Biochemist: How can a nanobody grip helices that offer small apolar patches flanked by acidic side chains? The target is a SAM-dependent methyltransferase from Bacillota.

Target: MNYDLSLRLQTCLNALAPLQTVADVGTDHAYLPCVGILNGQLKKAIAADIGVGPLEAAKTTIARYNLNEKIETRLGPGLTVLNPSEVEGVVIAGMGGKLIVSILEDNISLSQSFQRLVLQPNIDANLLRAWLAAHQFEIIDEKIVLDEGKFYEIIVAKPVEELVPYSELDIEFGPILRLNKEHDVFHAKWSKEFAKNESIIHQLPVNHPRLESLKQRQALLKEVL

Starting nanobody: QVQLQESGGGLVQAGGSLRLSCTTSGFTYSLLSASWFRQAPGEEREFVGAISLIFDDTDYADSVEGRFTISRDNAKNTFYLQMNSLKTEDTAVYYCARGRLIRPRDIRTSTDLVWGQGTQVTVSS

Computed backbone of the complex, before any changes:
Amino acid sequence: MNYDLSLRLQTCLNALAPLQTVADVGTDHAYLPCVGILNGQLKKAIAADIGVGPLEAAKTTIARYNLNEKIETRLGPGLTVLNPSEVEGVVIAGMGGKLIVSILEDNISLSQSFQRLVLQPNIDANLLRAWLAAHQFEIIDEKIVLDEGKFYEIIVAKPVEELVPYSELDIEFGPILRLNKEHDVFHAKWSKEFAKNESIIHQLPVNHPRLESLKQRQALLKEVL
Amino acid sequence: QVQLQESGGGLVQAGGSLRLSCTTSGFTYSLLSASWFRQAPGEEREFVGAISLIFDDTDYADSVEGRFTISRDNAKNTFYLQMNSLKTEDTAVYYCARGRLIRPRDIRTSTDLVWGQGTQVTVSS
Repeated sequence: MNYDLSLRLQTCLNALAPLQTVADVGTDHAYLPCVGILNGQLKKAIAADIGVGPLEAAKTTIARYNLNEKIETRLGPGLTVLNPSEVEGVVIAGMGGKLIVSILEDNISLSQSFQRLVLQPNIDANLLRAWLAAHQFEIIDEKIVLDEGKFYEIIVAKPVEELVPYSELDIEFGPILRLNKEHDVFHAKWSKEFAKNESIIHQLPVNHPRLESLKQRQALLKEVL
Repeated sequence: QVQLQESGGGLVQAGGSLRLSCTTSGFTYSLLSASWFRQAPGEEREFVGAISLIFDDTDYADSVEGRFTISRDNAKNTFYLQMNSLKTEDTAVYYCARGRLIRPRDIRTSTDLVWGQGTQVTVSS
């Protein structure tokens, strides 16, 4: 039985290797855990959602593939449905960065009990990186993909005992992504912002109050482009 | 090294207003909250208010609620304490602080803060 994950979700699933147990928080029809079980990567999974409707869709998908013995569904907000260290990895995808931070912040010690977090913020990836840096997480991998015309960043983190120093460029652009000078998708995303800001700067009056902040942003973008 | 610099203190009559500023120099990627404390002579430092730099929610001490407001200007890496309806009891050295905790209630008791040098506010009757 073939089911193709979106590039965004397949990238999240790939980032879990070689872990064998996962919780998919805010699951999208349980597609990620189902594919992970069917392809032999995962042994067991939890599909969790706060919404009854999305969770019923997940149960339908799980039953269609005969995976009820391997994938458990749980109804509840964020990480509240999990016990410490109950799974090796946690996926939180398809949410804004502030919502992901809120989920992790609700119980920091619980968030730190899992071996790996695979986080896909739809926006505000920099705020999520800042939170991870402040709360004893190391960013161990990053991906960026262009999926159906939208850029998606995937951040992979693990708990550590000591704070890892990160620069402003690391937080804003990704400590791993920004060092790969040949990454076409990374360059496409930030070149688009650079060009947009150049256009705004050319349209503004010479004394406009936004000019200083825009020029500061352009200087940061130049350091990674 | 991160440094915090307060400004805007001074002498003001009761009922008046002041705005304190706190400017951060150096990189502050892990300092996700901003707060104000104050210390009157012979007393312990007390919490005045805090803002989360992720969520923008705030918390204030009961003694200043409704009179003091924290705001920020991210472009200038500066946050402010607007103090209105000042009372002689507000006389203190005011300190700005930054920390990694993002819930204002948790900041009240935090010992993991980076501190400014303080600025004197004196409210005369």

Structural biologist: It has to combine hydrophobic fit with well-placed polar groups. All structures and outcomes here are computed, not measured. Numbering runs sequentially along each chain, without an antibody scheme.

Biochemist: The first step edits the binder from L to Y at position 31 and R to K at position 100. What happens?

Structural biologist: L31 has no lasting contact, while R100 hydrogen-bonds to the backbone of target A134. The pair gives a predicted gain and becomes the baseline. Y31 also lacks a steady partner; K100 rests against A134 and forms a backbone hydrogen bond with target H135. Neither edit can be credited alone.

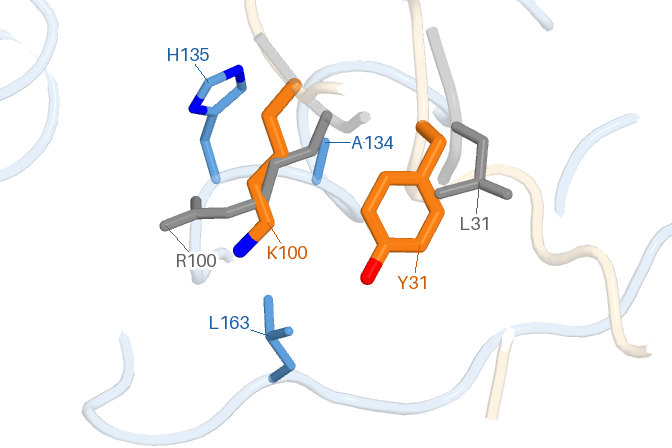
L to Y at position 31 and R to K at position 100 near target A134, H135 and L163, with old side chains gray, new ones orange and target residues blue. In every panel, a dashed line is a polar contact in that particular model; the discussion ignores those that don't recur across predictions.

Biochemist: And L to S at position 101?

Structural biologist: L101 grazes target E105, I108 and H135. Serine comes out behind in the prediction. It holds no steady contact, and binder K100 and I102 lose their backbone hydrogen bonds to the target, so leucine may support this CDR3 loop.

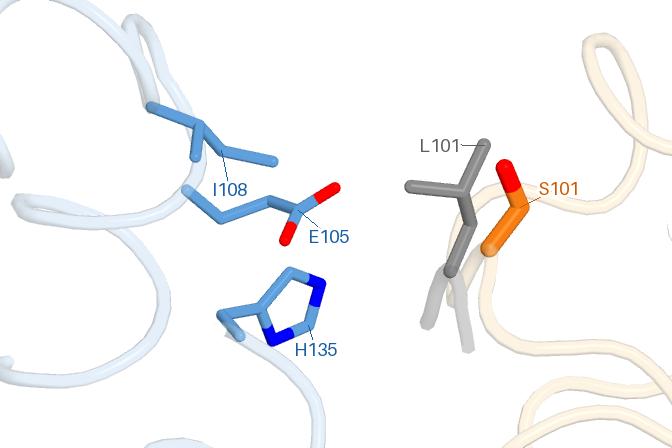
L to S at position 101, with target E105, I108 and H135.

Biochemist: What about I to D at position 54 with K to W at position 100?

Structural biologist: I54 touches target L127, and K100 meets target A134 and H135. The predicted loss is large, with no reliable placement of the binder. Charge beside a leucine or the bulky indole could be responsible.

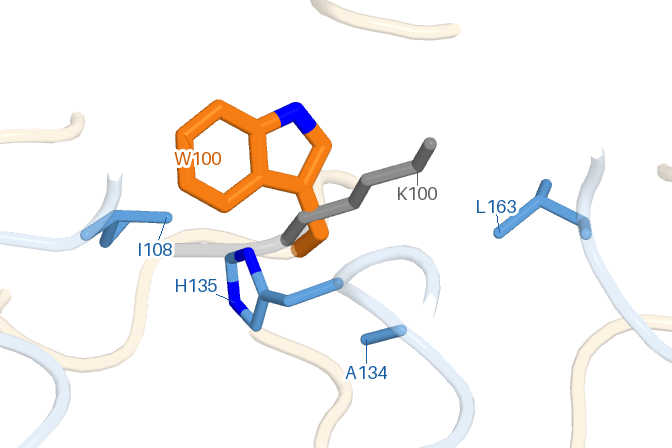
K to W at position 100, overlaid on the earlier pose, with target I108, A134 and H135.

Biochemist: L to N at position 32, together with I to L at position 54?

Structural biologist: L32 nestles against target A130, W131 and A134, and I54 against target L127. This falls far behind in the prediction, and its docking is uncertain. A polar amide probably suits that apolar patch poorly, though either edit could contribute.

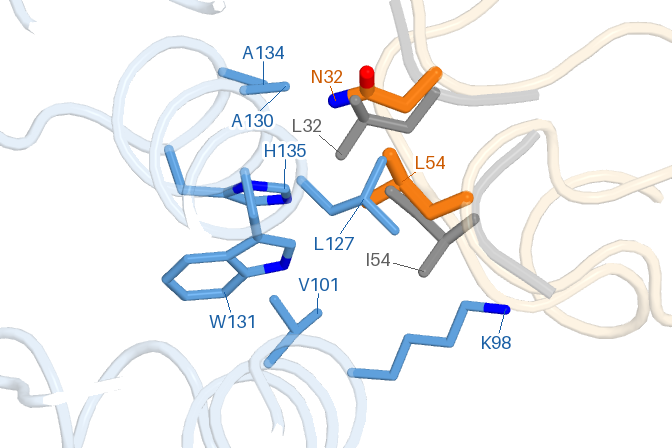
L to N at position 32 and I to L at position 54, with target L127, A130, W131 and A134.

Biochemist: What does L to I at position 32 do alone?

Structural biologist: Replacing the leucine on that same patch brings a large predicted loss. No trustworthy pose emerges. Isoleucine is just as greasy but branches nearer the backbone, so shape seems to matter.

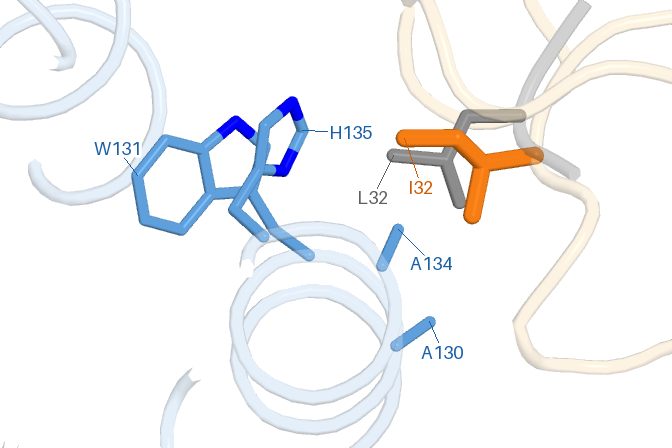
L to I at position 32, with target A130, W131 and A134.

Biochemist: And I to K at position 102?

Structural biologist: I102 lies against target V101 and E105, with a backbone hydrogen bond to the latter. Lysine comes out far behind, without a dependable predicted pose. The nearby glutamate apparently cannot compensate for giving up a compact hydrophobic side chain.

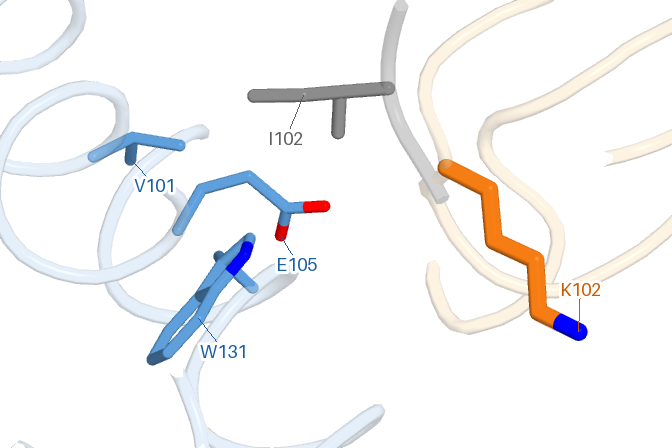
I to K at position 102, with target V101, E105 and W131.

Biochemist: How does Y to T at position 29 fare?

Structural biologist: In the baseline, Y29 touches and hydrogen-bonds to target E168. Threonine comes out ahead in the prediction and is carried forward. It hydrogen-bonds to the backbone of target Y166 and contacts S167 and I171, suggesting that a smaller residue settles well against this stretch of the target.

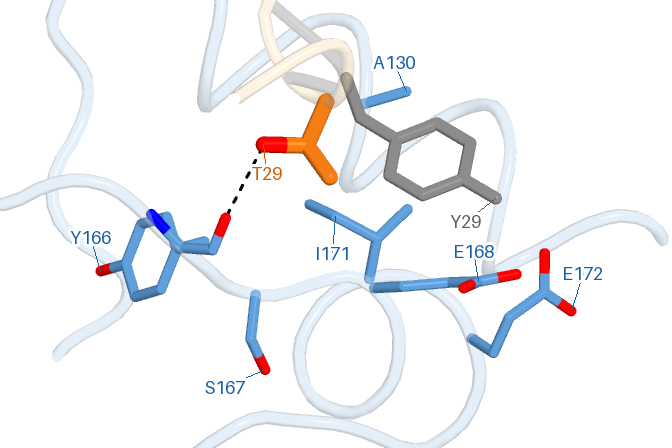
Y to T at position 29, with target Y166, S167, E168 and I171.

Biochemist: What about L to S at position 101 on this baseline?

Structural biologist: Leucine still only brushes target E105, I108 and H135. The predicted loss is large. Serine skims E105, binder F27 shifts its contacts, I54 leaves target L127, and K100 loses its bond to H135. The effect seems to spread beyond the edited loop.

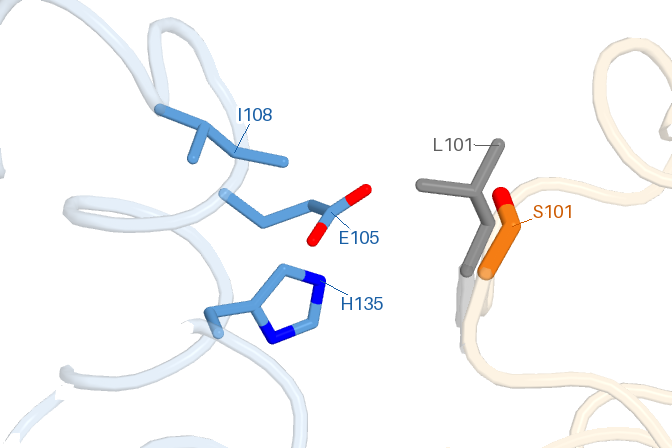
L to S at position 101, with target E105, I108 and H135.

Biochemist: And F to L at position 55?

Structural biologist: F55, in CDR2, leans on target K98. The edit yields a predicted gain and joins the baseline. L55 only grazes target K98 and S102, while binder L101 now sits against target E105. Removing the ring may ease the fit elsewhere, but these contacts don't fully explain it.

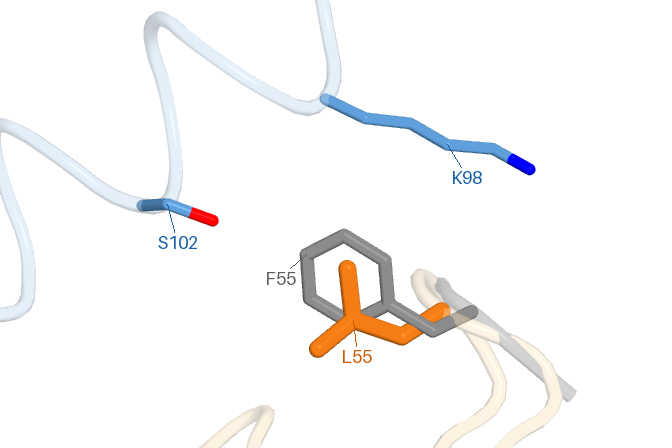
F to L at position 55, with target K98 and S102.

Biochemist: S to D at position 30, plus L to I at position 32?

Structural biologist: S30 lightly touches target A133 and A134, beside the patch that L32 covers. The pair lands far behind in the prediction and cannot be placed reliably. The isoleucine edit already lost alone, so aspartate's share is unknown.

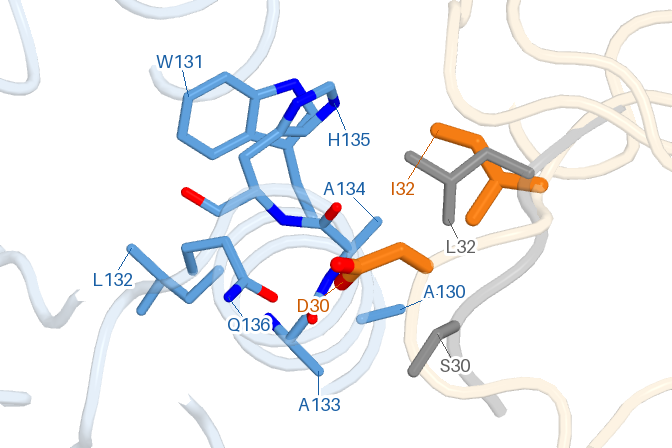
S to D at position 30 and L to I at position 32, overlaid on the earlier pose, with target A130, W131, A133 and A134.

Biochemist: What does L to S at position 101 do with binder L55 present?

Structural biologist: L101 now rests on target E105. Again there is a large predicted loss. Serine scarcely reaches E105, binder K100 trades its bond to target H135 for one to A134, and binder R103 loses its bond to target S102. The H135 bond disappears on every background, which supports a loop-bracing role for leucine.

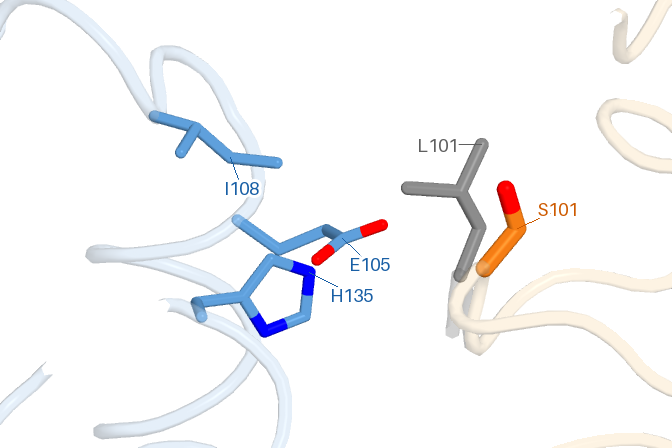
L to S at position 101, with target E105, I108 and H135.

Biochemist: And R to S at position 103?

Structural biologist: R103 lies along target S102, hydrogen-bonds to its backbone and forms a salt bridge with target D106. The prediction puts serine far behind. Only a faint contact with target E105 is left, presumably because serine lacks both reach and charge.

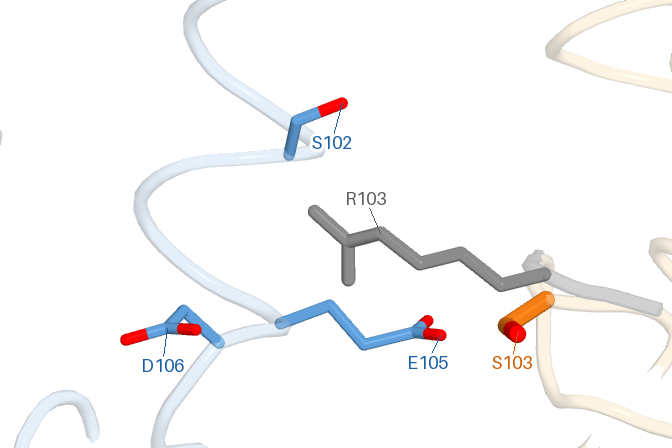
R to S at position 103, with target S102, E105 and D106.

Biochemist: What about K to R at position 100?

Structural biologist: K100 contacts target A134 and has its backbone bond with H135. The prediction is essentially level, so lysine stays. Arginine keeps both interactions, suggesting that either long, flexible cation serves. The first step's gain may therefore owe something to binder Y31, although the background has changed.

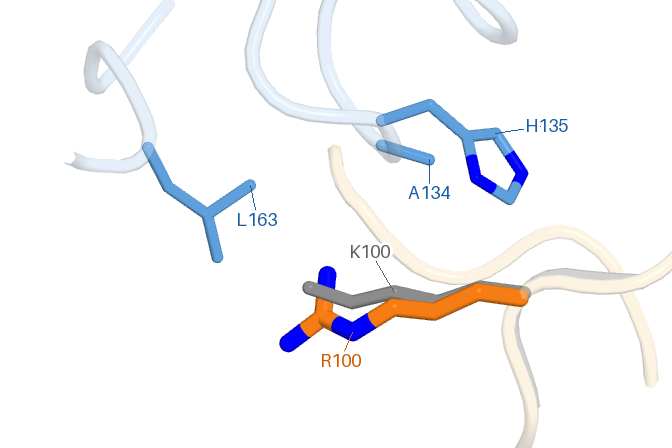
K to R at position 100, with target A134, H135 and L163.

Biochemist: I to F at position 54?

Structural biologist: I54 sits on target L127. This step brings a large predicted loss. Phenylalanine keeps L127 and adds target A130, while binder L55 closes on target K98. The contacts don't account for the loss; perhaps the ring is too bulky.

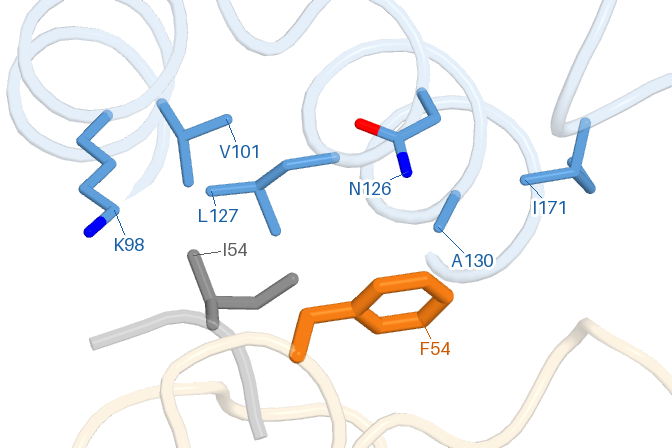
I to F at position 54, with target K98, L127 and A130.

Biochemist: How about K to F at position 100?

Structural biologist: Lysine lies by target A134 and H135. Phenylalanine comes out far behind in the prediction, with no credible pose. Together with the tryptophan-containing pair, this suggests that rigid aromatics fit poorly at this helix end.

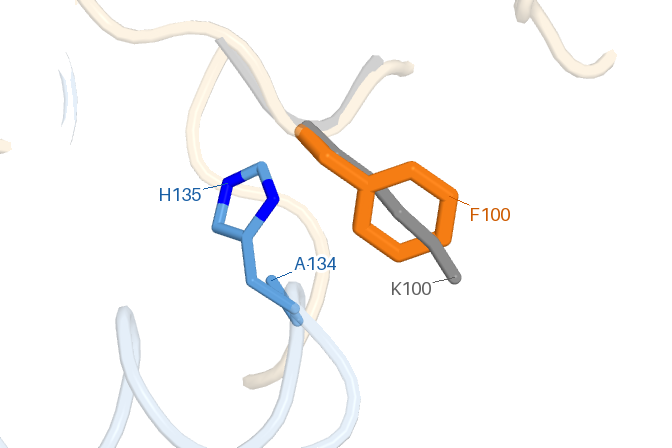
K to F at position 100, overlaid on the earlier pose, with target A134 and H135.

Biochemist: And R to K at position 103?

Structural biologist: Arginine links target S102 and D106. Lysine gives a predicted loss and is not kept. It only brushes target E105 and D106, so charge alone seems insufficient without the reach and hydrogen-bonding geometry of arginine's guanidinium.

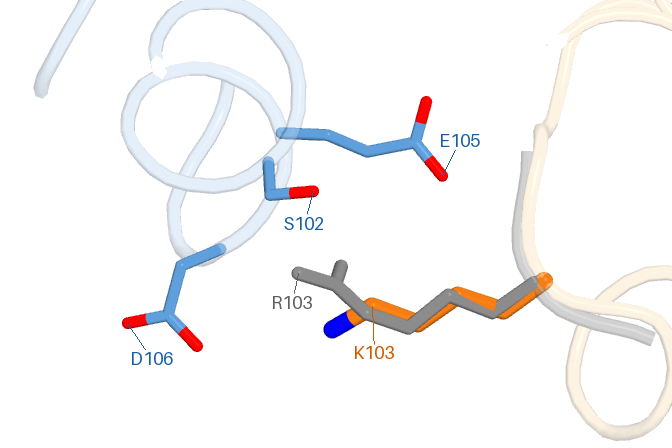
R to K at position 103, with target S102, E105 and D106.

Biochemist: Which design is best overall?

Structural biologist: The one carrying T29, Y31, L55 and K100. It comes out far ahead of the start in the prediction, with moderate confidence in its interface.

Its sequence: QVQLQESGGGLVQAGGSLRLSCTTSGFTTSYLSASWFRQAPGEEREFVGAISLILDDTDYADSVEGRFTISRDNAKNTFYLQMNSLKTEDTAVYYCARGKLIRPRDIRTSTDLVWGQGTQVTVSS

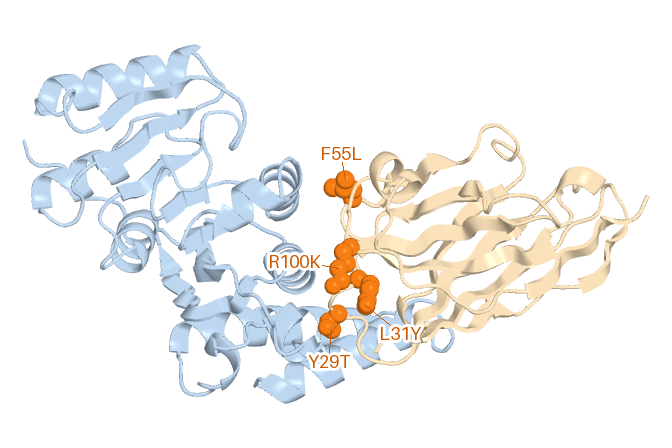
The final complex, with the target pale blue, the binder pale orange and side chains that differ from the start as orange spheres.

Biochemist: So what does this target want from a binder?

Structural biologist: The predictions favor precisely shaped aliphatic side chains: leucine at 32 on target A130, W131 and A134, isoleucine at 54 on target L127, and isoleucine at 102 on target V101 and E105, with leucine at 101 apparently bracing CDR3. For polar contacts, they favor arginine at 103 for target S102 and D106, lysine or arginine at 100 beside target A134 and H135, and threonine at 29 for the backbone of target Y166. At 55, leucine is preferred to phenylalanine. They argue against aromatics at 54 or 100, isoleucine at 32, lysine at 102, and shortening 101 or 103.